Substitutions in a minibinder against ribosomal protein bS20

The target is small ribosomal subunit protein bS20 from Bdellovibrionota.

Target sequence: MANHKSAKKRAKQSIVRNERNTARKSGVKSAIKKLRTAITEGNKQTAGELLVNAQRLLARLAKTGVIKHNAAARKTSRLADAVNKL

Starting binder sequence: HEEEAADAKRLSDLAEIRRLGRRLVRAARRLMRRLGKRRAGPYVRKARRFRRKARRASTSKEARQLAVEAVELAEEIDDA

Backbone model:
């Protein structure tokens, strides 16, 4: 019966989607870590460049539904505030 | 004088992280009212520890390190 094979297919697709979402989140986490390091070192120019990149990646996560738009906006705003105060 | 401007910036940065410390403790206490002591207690302890570090900080580098910590803790509280 097709129902047995369909359930197996859906389980496999869920695993692949979870791995893709994990990889996307990991890439954004790495970009934000570099930004945090630049902020701590007081390097405003490098932090500014990394902020643009982190904002772009956070916006992509929100657009693809991995995180909510409000969560991406809050994170970007908090990081921008820290960079602007350098 | 450039030394006076740098000292003024240092004092301003220290005042800001102290303000952030007070805000984080308030946010963690609001979280505790919503989620209870078991779930939110660790965030209240983290926020109080942050506030203590902010009160002790005396250099711009310490202030920048704490500003990064504040972002992280604020996000943890939001996601809890």
């Amino acid at each position: 019966m097709a129902n047995h094979k369909s359930a197996k297919k859906r389980a496999k697709q869920s695993i692949v989607r979870n791995e893709r979402n994990t990889a996307r989140k990991s890439g954004v986490k790495s970009a934000i870590k570099k930004l945090r390091t630049a902020i701590t070192e007081g390097n405003k120019q490098t932090a500014g460049e990394l902020l643009v990149n982190a904002q772009r990646l956070l916006a992509r996560l929100a657009k693809t539904g991995v995180i909510k738009h409000n969560a991406a906006a809050r994170k970007t705003s908090r990081l921008a505030d820290a960079v602007n105060k350098l | 004088h450039e030394e006076e401007a740098a000292d003024a910036k240092r004092l301003s940065d220290l005042a800001e992280i102290r303000r952030l410390g007070r805000r984080l403790v308030r946010a963690a206490r609001r979280l505790m009212r919503r989620l209870g002591k078991r779930r939110a207690g660790p965030y209240v302890r983290k926020a109080r520890r942050f506030r203590r570090k902010a009160r002790r900080a005396s250099t711009s580098k310490e202030a920048r390190q704490l500003a990064v910590e504040a972002v992280e803790l604020a996000e943890e509280i939001d996601d809890a």

All structures and outcomes here are computed rather than measured, so real binding may differ.

Trial 1 changes D to M at position 13, in the binder's first helix, where D13 makes no lasting contact with the target. Is this deleterious to binding?

Prediction: Yes, deleterious. The variant cannot be placed reliably on the target, and the contacts do not explain why. The starting design remains the parent sequence, the best so far and the basis for the next substitution.

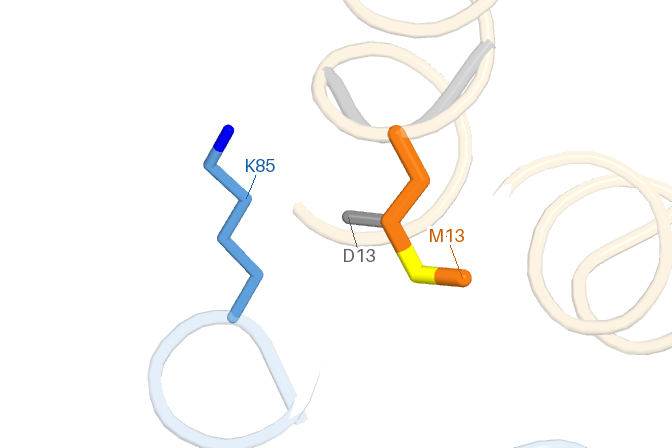
D to M at position 13, overlaid on the parent's pose near target K85, with the old side chain gray, the new one orange and target residues blue. Here and below, any dashes link polar atoms that lie close in one sampled model; the text goes by what most predictions agree on, which may be fewer bonds.

Trial 2 changes E to D at position 75, in the third helix. E75 lies against target K75 and forms a salt bridge with it. Is binding impaired?

Prediction: Not at all; it's enhanced. D75 pairs with target K75 and R78, and binder D79 gains a salt bridge to K75. The shorter acid probably fits this basic patch better. This variant becomes the parent sequence.

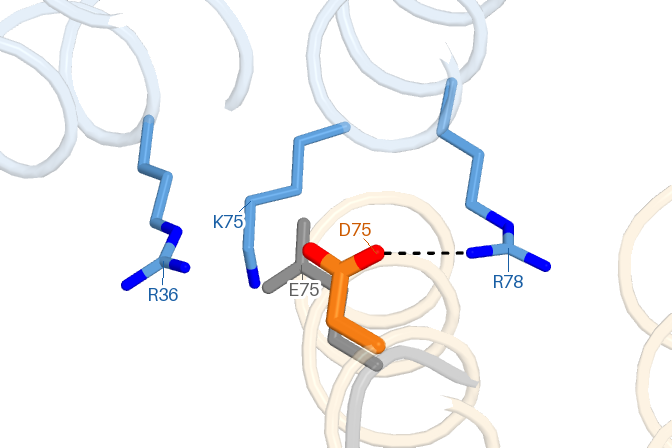
E to D at position 75, with target R36, K75 and R78.

Trial 3 changes V to Q at position 68, where the third-helix valine rests against target R36 and I39. What verdict describes the consequence for binding?

Prediction: Decline. The drop is large, and no dependable binding arrangement emerges. A longer, polar side chain likely suits the nonpolar surface around I39 poorly.

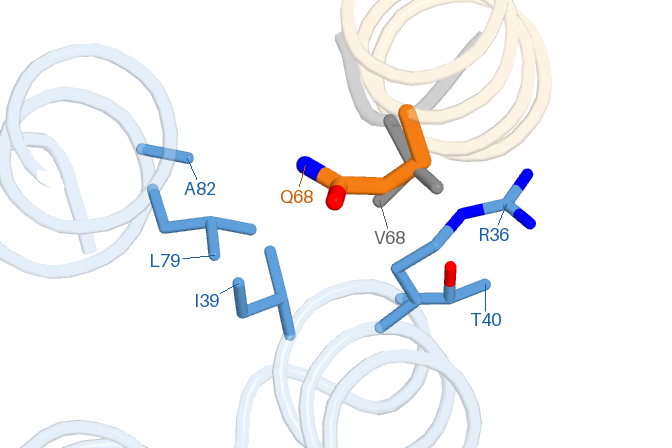
V to Q at position 68, with target R36, I39, T40, L79 and A82.

Trial 4 changes K to Y at position 9. From the first helix, K9 donates a hydrogen bond to the backbone of target K85. Does tyrosine improve recognition of the target?

Prediction: No, recognition worsens sharply. The binder's placement becomes uncertain. A rigid ring may be unable to reach the end of the target chain as flexible lysine does.

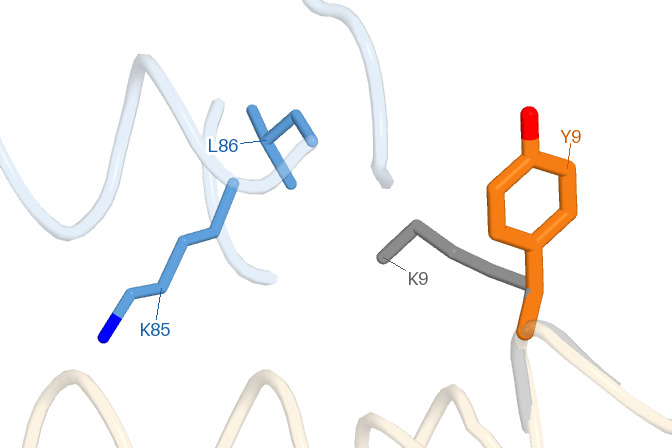
K to Y at position 9, overlaid on the parent's pose, with target K85 and L86.

Trial 5 changes E to T at position 72, in the third helix. E72 lies along target R36 and forms a salt bridge with it. What does this do to binding?

Prediction: It weakens binding greatly. No convincing complex forms in the model, presumably because threonine has neither the charge nor the reach to pair with R36.

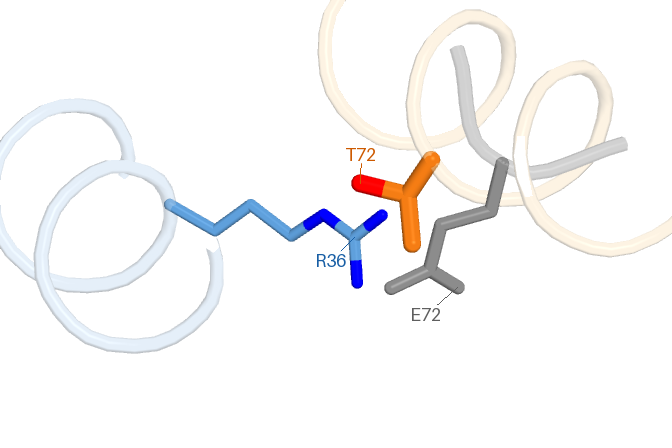
E to T at position 72, with target R36.

Trial 6 changes E to R at position 72, again replacing the partner of target R36. Does the binder become less sticky toward the target?

Prediction: Yes, far less sticky. The model finds no reliable fit. Arginine would put a positive charge beside R36, likely turning attraction into repulsion.

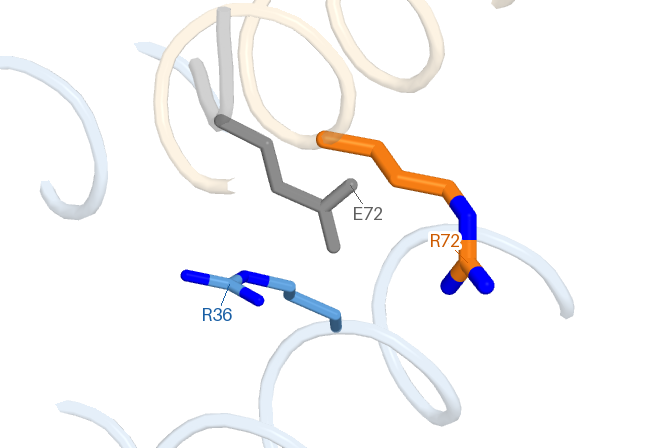
E to R at position 72, with target R36.

Trial 7 changes R to H at position 64, in the third helix. R64 hydrogen bonds to the backbone of target I39 and T40 and nestles against them, G42 and L86. Is histidine deleterious to binding?

Prediction: Yes, severely. The binder has no well-defined place on the target. Histidine, shorter and mostly uncharged, probably cannot reproduce arginine's bonds to the backbone.

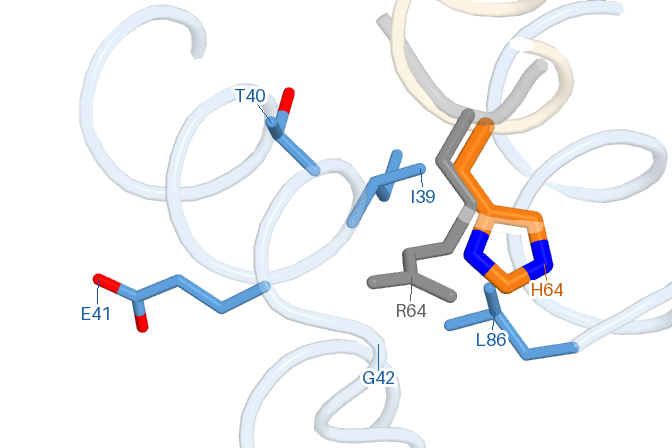
R to H at position 64, with target I39, T40, E41, G42 and L86.

Trial 8 changes E to Q at position 72, swapping the acid that pairs with target R36 for an amide. Is binding impaired?

Prediction: Yes, badly impaired. The arrangement of the complex is left in doubt. Since glutamine nearly matches glutamate in shape, the negative charge appears to be what matters.

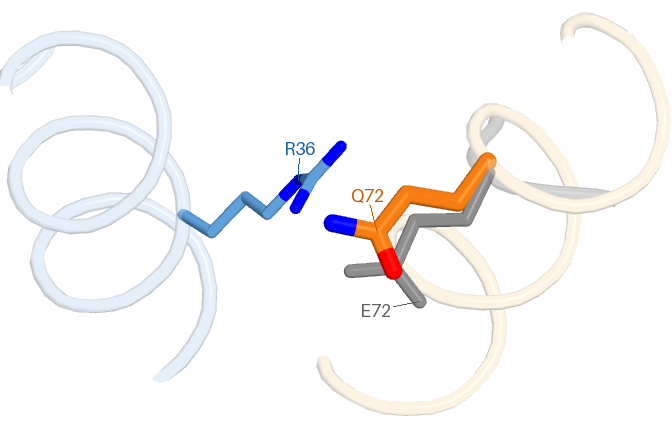
E to Q at position 72, overlaid on the parent's pose, with target R36.

Trial 9 changes D to P at position 78, near the end of the third helix. D78 touches target R74 and forms salt bridges with R74 and R78. What is the consequence for binding?

Prediction: Decline. P78 keeps no consistent contact. Binder K61 now meets target T40 and binder A80 makes a backbone hydrogen bond to target R78, but E72 loses its packing with target R36, and D79 its bridge to target K75. Proline removes the charge and may also distort the helix end.

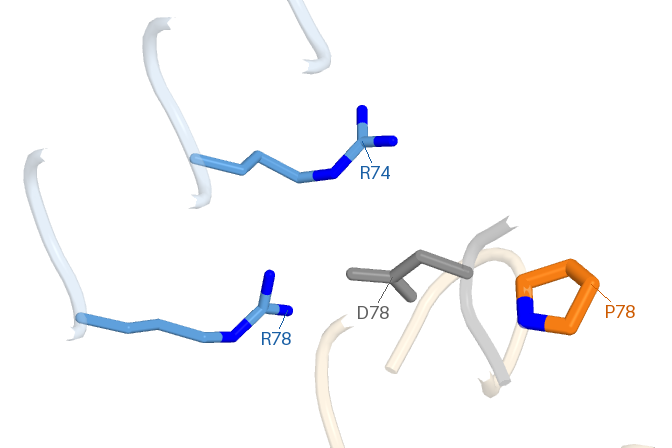
D to P at position 78, with target R74 and R78.

Trial 10 changes E to W at position 72, putting a large aromatic ring where glutamate pairs with target R36. Does this confer improved recognition?

Prediction: No, recognition is much worse. The binder cannot be positioned with any certainty. Tryptophan can stack against arginine, but that apparently cannot replace the salt bridge here.

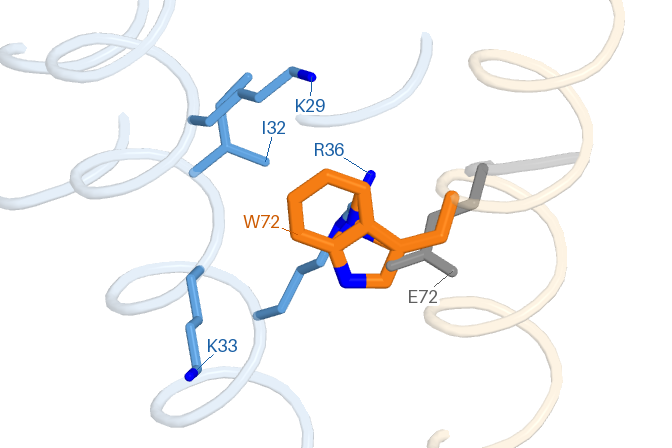
E to W at position 72, with target K29, I32, K33 and R36.

Trial 11 changes D to M at position 13, this time in a parent sequence carrying D75. Here D13 only grazes target K85. What does the substitution do to binding?

Prediction: It strengthens binding. M13 also just brushes K85, while the hydrogen bond from binder K9 moves from the backbone of target K85 to that of L86. The contacts do not clearly explain the reversal from trial 1, which could reflect the presence of D75 or variability in the prediction. M13 joins the parent sequence.

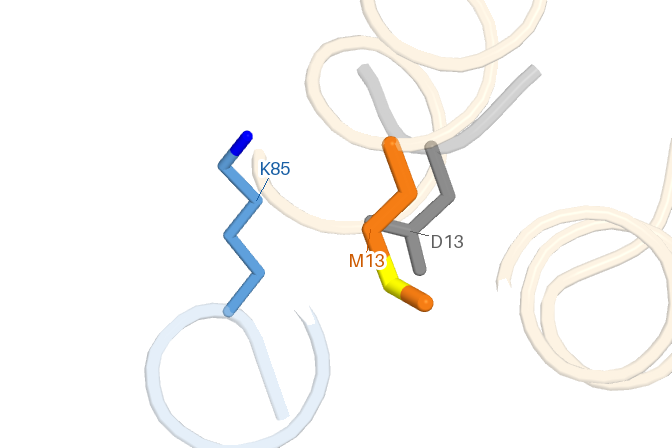
D to M at position 13, with target K85.

Trial 12 changes D to E at position 78, lengthening the acid that bridges target R74 and R78. Does the binder become less sticky?

Prediction: Yes, much less sticky. E78 keeps the same partners, and binder K61 gains contact with target T40 and a salt bridge to E41. Binder D79, however, leaves target K75 for R74. That rearrangement may be costly, though the contacts hardly account for so large a drop.

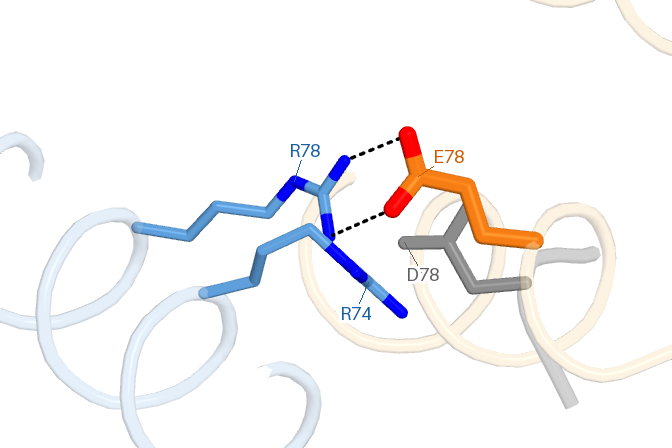
D to E at position 78, with target R74 and R78.

Trial 13 changes A to I at position 67, in the third helix, where alanine has no regular contact with the target. Is this deleterious to binding?

Prediction: No, it is advantageous. I67 reaches target A82 and K85, probably filling space that alanine leaves empty with a larger nonpolar group. The substitution is carried forward.

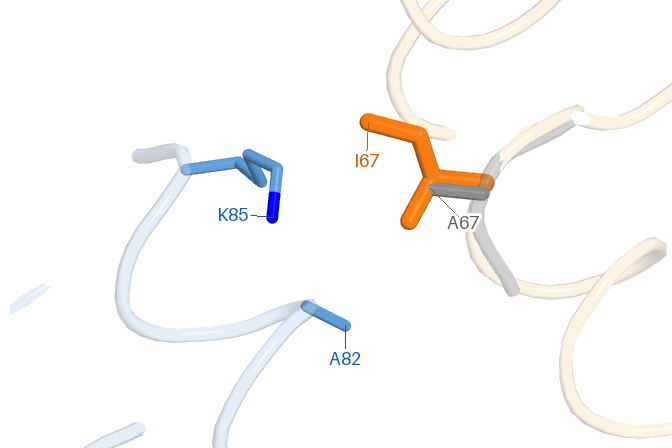
A to I at position 67, with target A82 and K85.

Trial 14 changes D to E at position 75. In the current parent sequence, D75 forms a salt bridge with target R78. Is binding impaired?

Prediction: Yes, impaired. E75 instead lies against target K75 and pairs with it, while binder D79 loses its own bridge to that lysine. This mirrors trial 2 and suggests that the shorter acid leaves K75 available to D79.

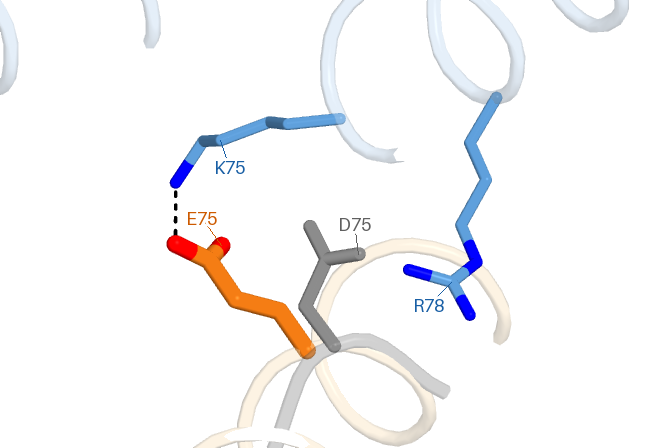
D to E at position 75, with target K75 and R78.

Trial 15 changes D to I at position 78, placing a nonpolar side chain where aspartate pairs with target R74 and R78. Which verdict sums up the effect on binding?

Prediction: Decline. It is a steep one. I78 still touches R74 but cannot form salt bridges, and binder I67 and D79 lose their links to target K85 and K75, respectively. Packing alone seems insufficient beside these arginines.

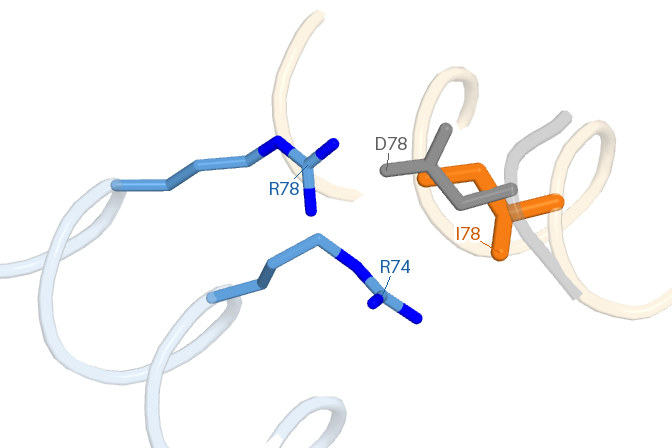
D to I at position 78, with target R74 and R78.

Trial 16 changes E to S at position 16, in the first helix, where glutamate leans on target K85. Does serine improve recognition of the target?

Prediction: Yes, recognition improves. S16 still touches K85, and binder R64 gains contact with target E41. The salt bridge that E16 makes to K85 in the starting design is already absent from the parent sequence, so removing the charge may cost little, though the source of the gain is unclear. S16 is kept.

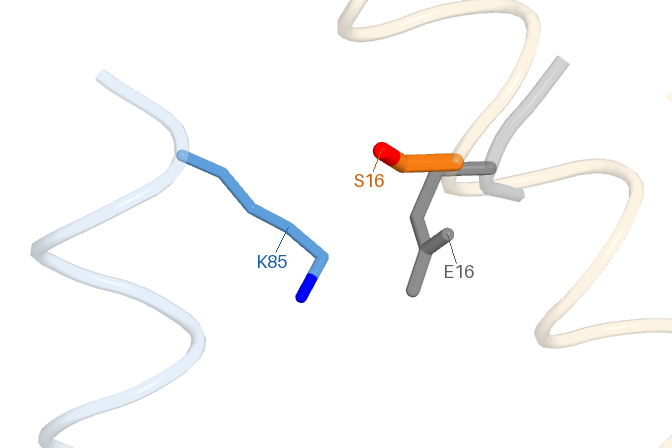
E to S at position 16, with target K85.

The best design overall combines D to M at position 13, E to S at position 16, A to I at position 67 and E to D at position 75. It ranks far above the starting design, and its interface is predicted with confidence.

Final binder sequence: HEEEAADAKRLSMLASIRRLGRRLVRAARRLMRRLGKRRAGPYVRKARRFRRKARRASTSKEARQLIVEAVELADEIDDA

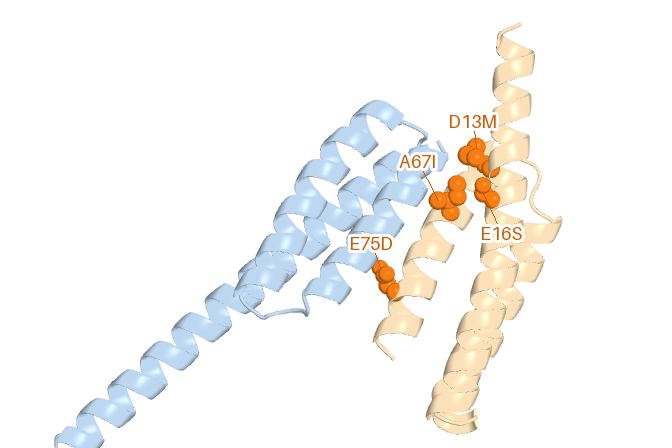
The whole final complex, with the target pale blue, the binder pale orange and the side chains that differ from the start as orange spheres.

What, then, does this target want from a binder? The predictions favor a third helix that presents acids to the target's basic residues: E72 for R36, D75 for R78, D78 for R74 and R78, and D79 for K75. Length matters along with charge, since aspartate outranks glutamate at both 75 and 78.

They also favor nonpolar packing on that helix, with I67 against target A82 and K85, and V68 against target R36 and I39. Binder V71 and A74 touch target R78, although no trial varies them. Long, basic side chains appear to suit the target's backbone, with binder R64 bonding to T40 and binder K9 to L86. Serine is preferred to glutamate at 16, while the support for methionine at 13 is mixed.

The predictions advise against removing or reversing the charge at binder position 72, putting proline or isoleucine at 78, bringing polar glutamine into 68, and trading the flexible hydrogen bond donors at 9 and 64 for rings.